Client: The target is an AhpC/TSA family protein from Bacteroidales: MPMNITKTVSLCLSFLITISVCSCNSGRKKQTENENIEIFIHNTITEMENENMGKQIVNTKVYFGTDSINQTTLHELTNIPRLFFYFSNNTCPPCIDQSVEIIKEIFNDYESNEKIIFISPDYPLRYSNNCYGKKLLKLKNENLGLPIEDGFQPPFFIIINMDMKVESIHVVNKMDFERTREYLVRISEILI

The starting minibinder is: DLEELRESAAELLKTSNLSPSEKSVLFAFFYYMNDDYDEDDPDDKEIYKKIEKSFKKFIKRAEK

Structure prediction before any mutation:
Amino acid sequence: MPMNITKTVSLCLSFLITISVCSCNSGRKKQTENENIEIFIHNTITEMENENMGKQIVNTKVYFGTDSINQTTLHELTNIPRLFFYFSNNTCPPCIDQSVEIIKEIFNDYESNEKIIFISPDYPLRYSNNCYGKKLLKLKNENLGLPIEDGFQPPFFIIINMDMKVESIHVVNKMDFERTREYLVRISEILI
Amino acid sequence: DLEELRESAAELLKTSNLSPSEKSVLFAFFYYMNDDYDEDDPDDKEIYKKIEKSFKKFIKRAEK
């Protein structure tokens, strides 16, 4: 009796251990692939930030509302420190949504804060007067003249100094939004 | 097949030096086409089509 039960339990245990090892190896491979992807994304974002830091920005016309009547130049908006949040029609909507939630969390005067400007080359006109509760500043298919604009870009934040150069840049990593929160905390202290 | 493309892309990360344009295609793929893709969102579908076309050309060149 005991020997037959012991052999049966032994065989079942060996089978369960074998299954567990196979599952563990499969999970480890996928976890390693995800870590490699995250490292690649992080490094590429860091390269984007480094490449665009200190770059000269084109003093292009910018537009409020759905028509061309209410316009100014980007240089006129550099008279005080401002945080520009840049996104395009190709930007992932969840990336914008989560970034806006973090902005609202850190800036309790979000909707009335004139130092936070949303800007886009091509975002749909229906959002011109209400984009996440803010007005959307439009470039109308022009751009800032930055290297990051030549390819696929995540949403990004910039501060532009009075010489029309990139003073600060942060590119949103959707795999690490804490990085964006830390940046925005630092910026909130500057934008007093 | 999106999963096959993802496995091919992940394998390319392990290999030799990638050109700037190859890195850009892989970045766009992983940033937009990873597990966060929502097939029910029409905006995601539009972005997916734009990236997929460029990525299939890239993968075809790499799979010789």

Consultant: Every structure and binding outcome here is computed, and none is measured.

Client: Quick check on Tyr32Phe with Lys50Arg: gain, loss, or wash?

Consultant: A predicted wash. Without its hydroxyl, binder residue 32 loses a hydrogen bond to the target's Asn90 backbone but still rests against Thr91, Cys92 and Phe152. Arg50 reaches target Phe152, whereas the lysine only grazed Asn90. The starting design remains the incumbent.

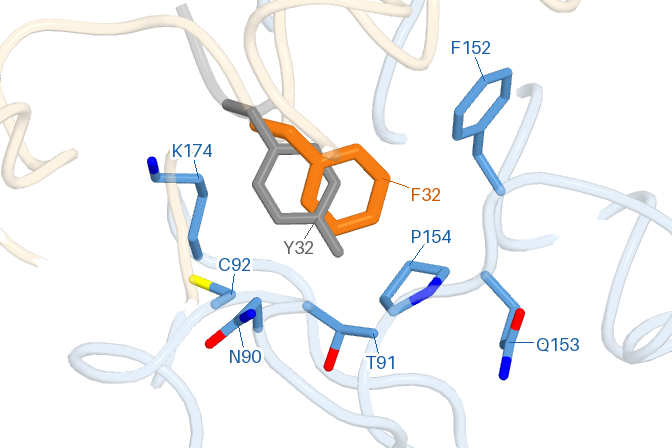
Tyr32Phe near target Asn90, Cys92 and Phe152, with the old side chain gray, the new one orange and target residues blue. The close-ups each come from a single predicted structure, whose polar contacts are dashed; only those that persist from model to model count as bonds in the text.

Client: Is the Leu13Met, Tyr32Lys variant predicted to bind more tightly than the incumbent?

Consultant: No, essentially the same, so neither edit stays. Met13, in the binder's first helix, adds target Asn36 to leucine's contacts with Ile37 and Phe40. Lys32 keeps the backbone hydrogen bond but leaves target Cys92. An aromatic ring seems optional at 32.

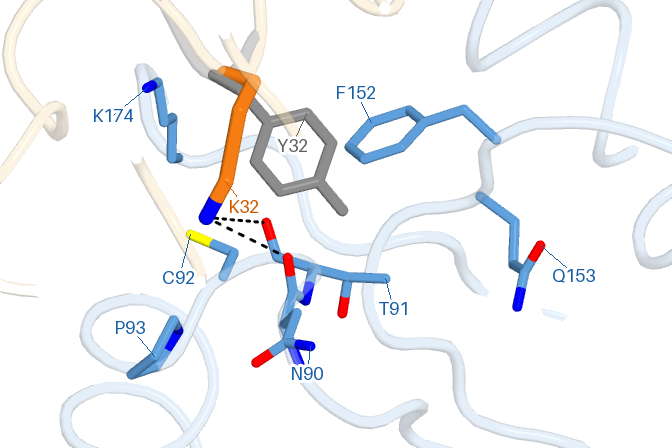
Tyr32Lys beside target Asn90, Thr91 and Phe152.

Client: Is the binder improved by Leu26Val and Ala28Gly?

Consultant: It appears not; predicted binding worsens. Val26 still meets target Phe40, but Gly28 nearly loses alanine's contact with Phe152. Both edits also put poorer helix formers into the binder's second helix, which may contribute.

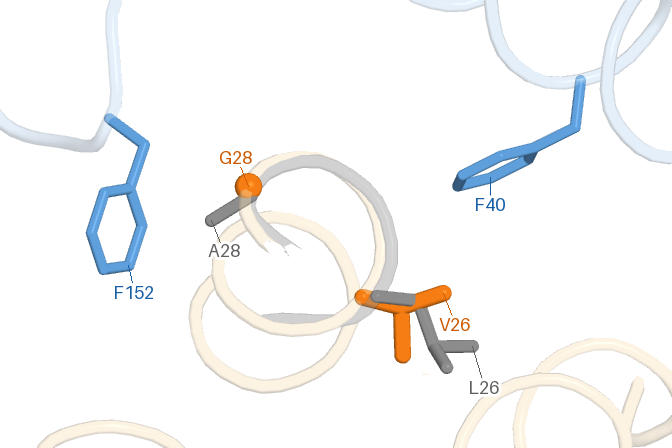
Leu26Val and Ala28Gly with target Phe40 and Phe152.

Client: Ala10Val with Tyr32Ser: gain, loss, or wash?

Consultant: A wash in the predictions. Val10 touches target Glu33 as alanine did, while little Ser32 gives up nearly all of tyrosine's contacts. Other contacts rearrange, perhaps compensating: the binder's Phe27 and Tyr31 pick up target Phe152, and Arg6 pairs with Glu33.

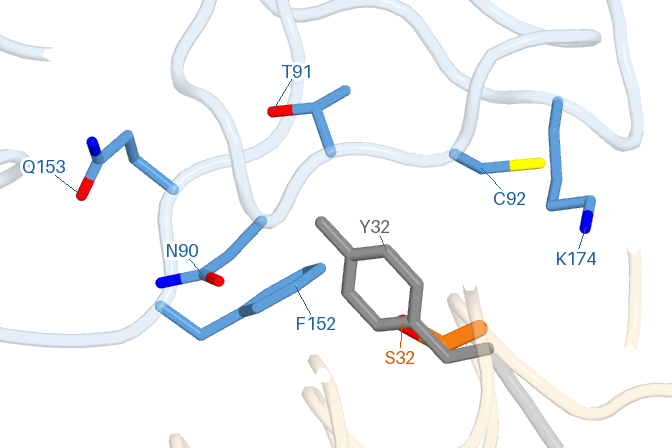
Tyr32Ser near target Asn90, Cys92 and Phe152.

Client: Does Ala10Val with Phe30Leu bind more tightly?

Consultant: Yes, it is predicted to, and it becomes the incumbent. Val10 stays against target Glu33. Leu30 keeps target Ile37 and Phe40 but drops Ile41. Leucine may fit this hydrophobic helix face more comfortably, though the contacts don't explain the gain.

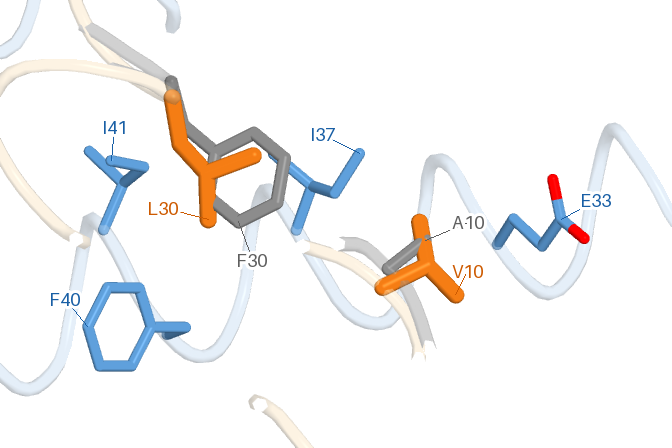
Phe30Leu and Ala10Val with target Glu33, Ile37, Phe40 and Ile41.

Client: Do Ser24Arg and Asp44Val improve the binder?

Consultant: It appears so in the model, and both carry forward. Ser24 had no lasting contact; arginine lies against target Met48 and hydrogen-bonds to the backbone of Ile148 and Phe152. In the binder's third helix, Val44 settles on target Pro93, a nonpolar ring that aspartate only brushed. Either could account for the gain.

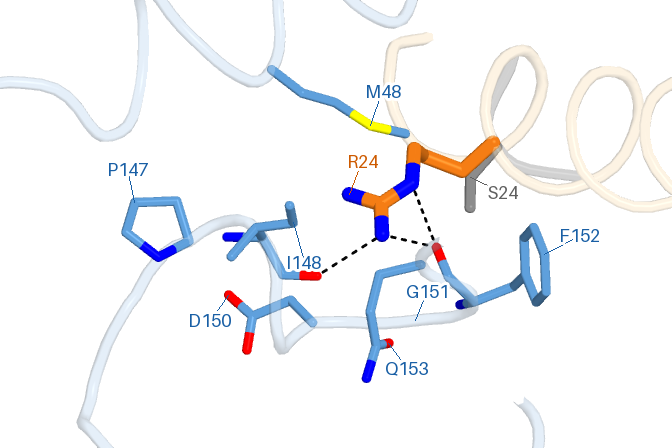
Ser24Arg among target Met48, Ile148 and Phe152.

Client: Quick check on Arg6His with Lys23Arg?

Consultant: A computed wash, so the incumbent stands. His6 loses arginine's salt bridge to target Glu33 and hydrogen bond to Asn34, but also escapes the like charge of Lys30. Arg23 preserves lysine's salt bridge to target Glu47 and adds contact with Phe40.

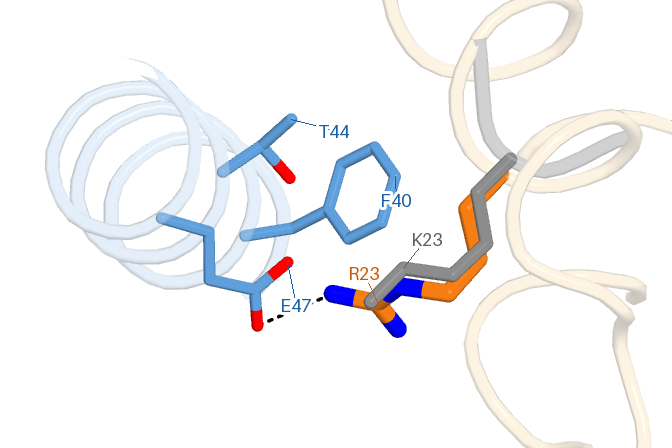
Lys23Arg beside target Phe40 and Glu47.

Client: Does the Leu13Trp, Leu30Ala variant bind more tightly?

Consultant: No; predicted binding is far weaker. Both leucines covered target Ile37 and Phe40, and their replacements keep only Phe40. The binder shifts, and its Arg6 and Val10 come away from target Glu33. Tryptophan may be too bulky, alanine too small, or both.

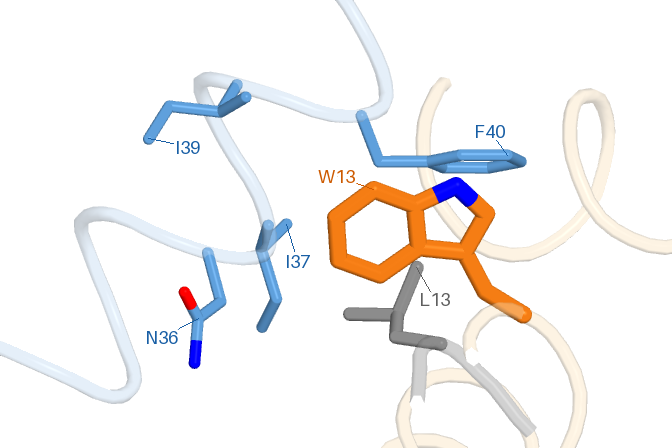
Leu13Trp near target Asn36, Ile37 and Phe40.

Client: Is the binder improved by Arg6Glu and Asn34Asp?

Consultant: It appears not; the prediction hardly changes. Glu6 abandons arginine's target contacts. In the binder's loop, previously unengaged residue 34 forms a salt bridge with target Lys174, and Asp41 pairs with target Arg126. These may offset the loss.

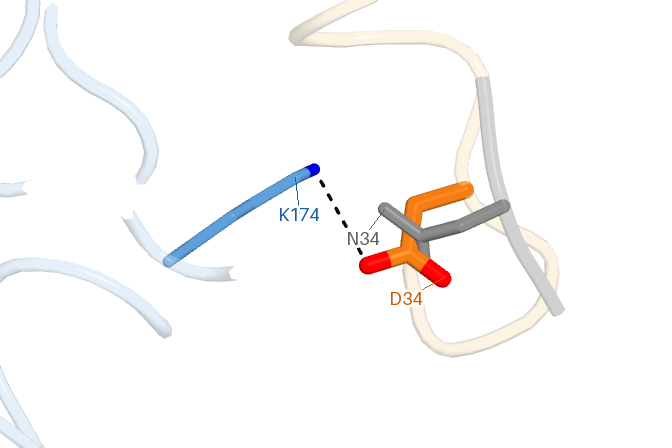
Asn34Asp with target Lys174.

Client: Phe27Gln with Tyr32Lys: gain, loss, or wash?

Consultant: A large predicted loss, and the binder can't be placed reliably. Phe27 occupied a largely hydrophobic patch formed by target Phe40, Ile41, Thr44, Ile45, Met48, Phe152 and Pro154. Since Lys32 was tolerated earlier, polar glutamine in that patch is the likelier cause.

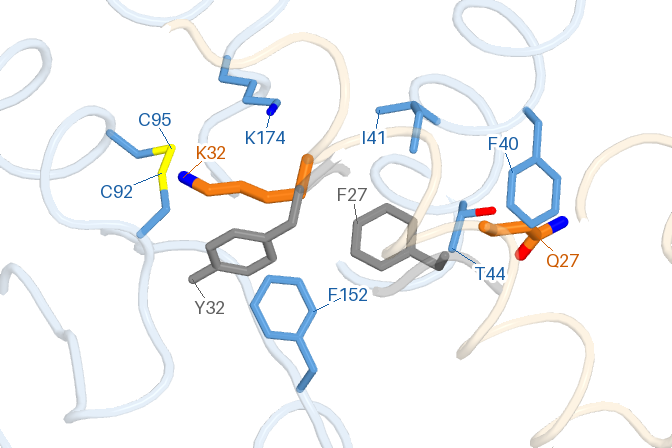
Phe27Gln and Tyr32Lys laid onto the incumbent's pose, near target Phe40, Ile41, Cys92 and Phe152.

Client: Does Tyr32His with Ile47Met bind more tightly?

Consultant: Yes, by prediction, making it the incumbent. His32 keeps only target Cys92, surrendering tyrosine's backbone hydrogen bonds. Ile47 touched target Asn90 and Pro93; flexible Met47 spans Asn90, Thr91, Cys92 and Phe152, plausibly using room the tyrosine vacated. The binder's Glu3 also pairs with target Lys30.

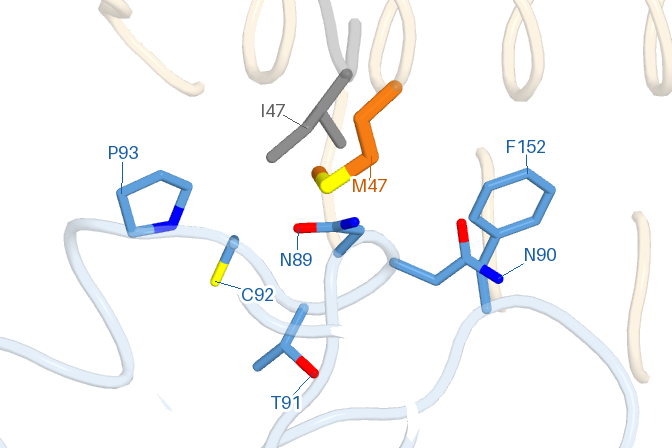
Ile47Met along target Asn90, Thr91, Cys92 and Phe152.

Client: Is the binder improved by Ala28His and His32Met?

Consultant: It appears not; modelled binding worsens. Both new side chains engage target Phe152, which alanine was only skimming and His32 missed. Yet binder Val44 leaves target Pro93, and the salt bridges from Glu3 and Arg6 disappear. Extra contact here may unsettle the fit elsewhere.

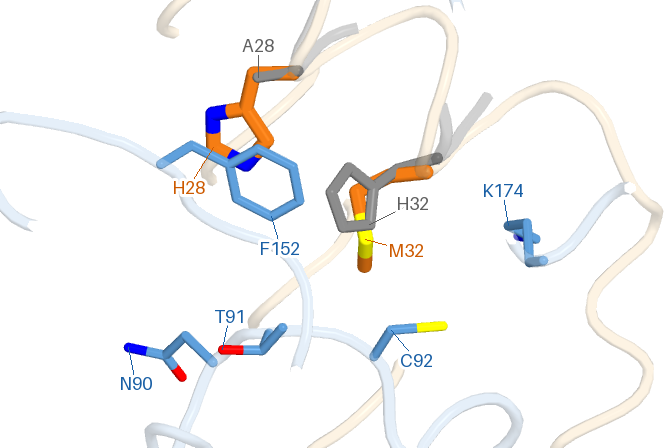
His32Met and Ala28His near target Cys92 and Phe152.

Client: Quick check on Arg6His with His32Leu?

Consultant: A predicted loss. His6 again forfeits target Glu33 and Asn34. Leu32 keeps Cys92 and adds Phe152, while the binder's Met47 and Lys50 lose that ring. Arg6His appeared in an earlier wash, so suspicion leans toward leucine.

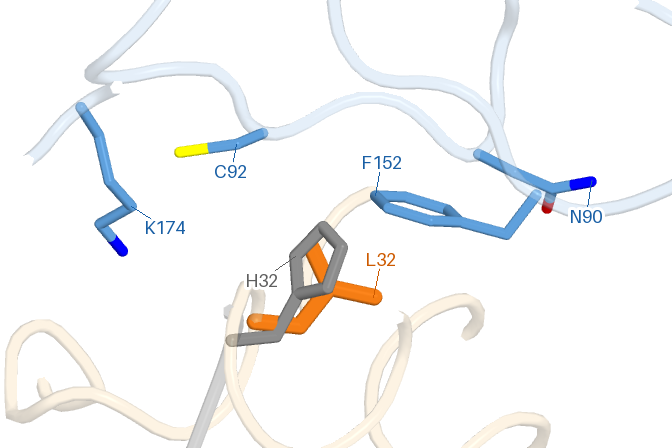
His32Leu between target Cys92 and Phe152.

Client: Does the Lys23Arg, Asp40Ser variant bind more tightly?

Consultant: Yes, it is expected to, and it takes over as incumbent. Arg23 retains the salt bridge to target Glu47, though not the Phe40 contact lysine had in the incumbent. Binder loop residue 40 has no persistent target contact before or after. The contacts leave this gain unexplained.

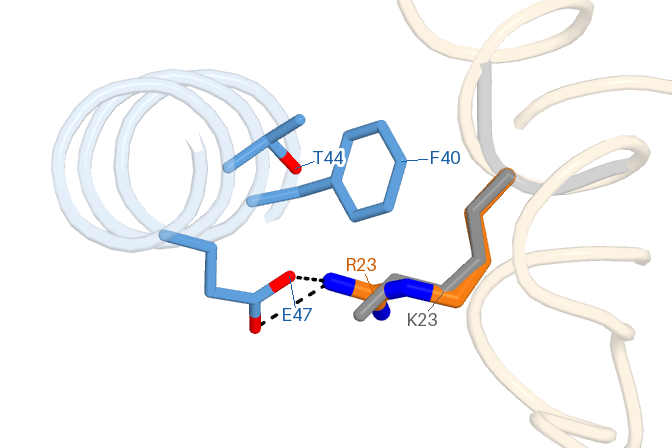
Lys23Arg near target Phe40, Thr44 and Glu47.

Client: Do Glu3Asp and Phe27Arg improve the binder?

Consultant: It appears not; the prediction is far worse, with no trustworthy placement. Glu3 paired with target Lys30, and aspartate is shorter but keeps the charge. Arg27 brings a charge to phenylalanine's hydrophobic patch, probably the greater problem given the glutamine variant.

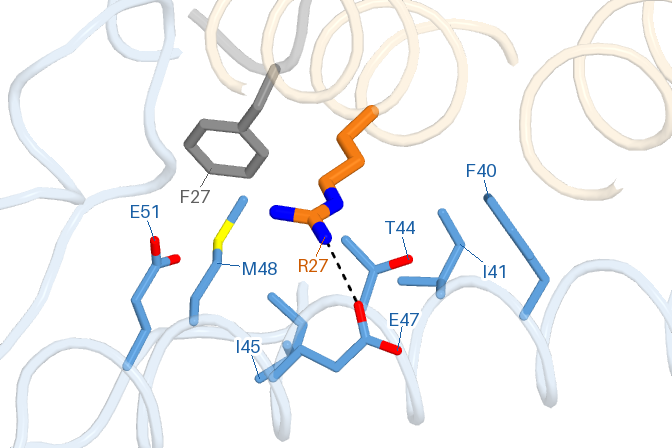
Phe27Arg near target Phe40, Ile41, Ile45 and Met48.

Client: His32Leu with Asp43Ala: gain, loss, or wash?

Consultant: A large computed loss. Leu32 again adds target Phe152, and Ala43 drops a faint contact with Leu125. The binder's Asp35, Val44 and Met47 lose target Lys174, Pro93 and Cys92, respectively. Both leucine variants disturb Met47, hinting at competition for space, though neither isolates the edit.

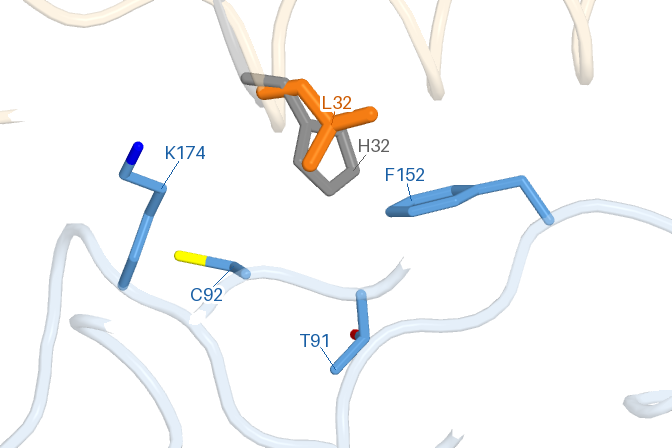
His32Leu near target Cys92, Phe152 and Lys174.

Client: Which design comes out best overall?

Consultant: The incumbent carrying Ala10Val, Lys23Arg, Ser24Arg, Phe30Leu, Tyr32His, Asp40Ser, Asp44Val and Ile47Met. It is predicted to bind far better than the start, with a confidently modelled interface: DLEELRESAVELLKTSNLSPSERRVLFAFLYHMNDDYDESDPDVKEMYKKIEKSFKKFIKRAEK

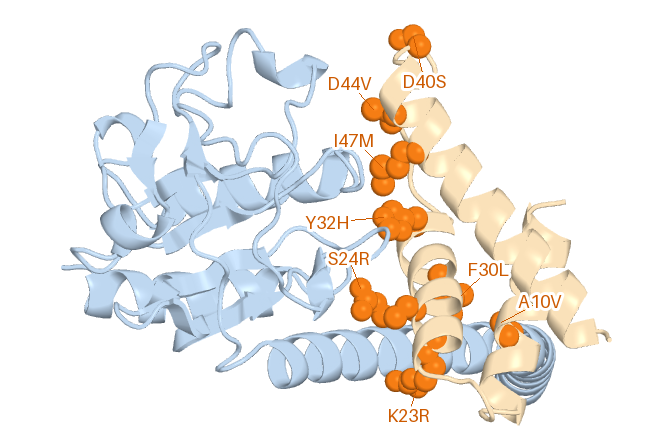
The final complex, with the target pale blue, the binder pale orange and changed side chains as orange spheres.

Client: What does this target want from a binder?

Consultant: The predictions favor a hydrophobic center: binder Phe27 in the patch around target Ile41 and Met48, with leucines at 13, 26 and 30 against Phe40. Binder Tyr31, never varied, hydrogen-bonds to the backbone of target Val172 and Lys174. The target's Asn90 to Pro93 stretch suits nonpolar Val44 and Met47, alongside His32.

At the edges, the predictions favor Arg24 reaching the target backbone at Ile148 and Asp150, and complementary charges: binder Glu3, Arg23 and Asp35 opposite target Lys30, Glu47 and Lys174. Binder position 6 seems more forgiving.

They argue against polar or charged residues at 27, drastic size changes at 13 and 30, valine at 26 combined with glycine at 28, and leucine or methionine at 32 once Met47 is present. Since every variant pairs edits, each single-position preference remains an inference.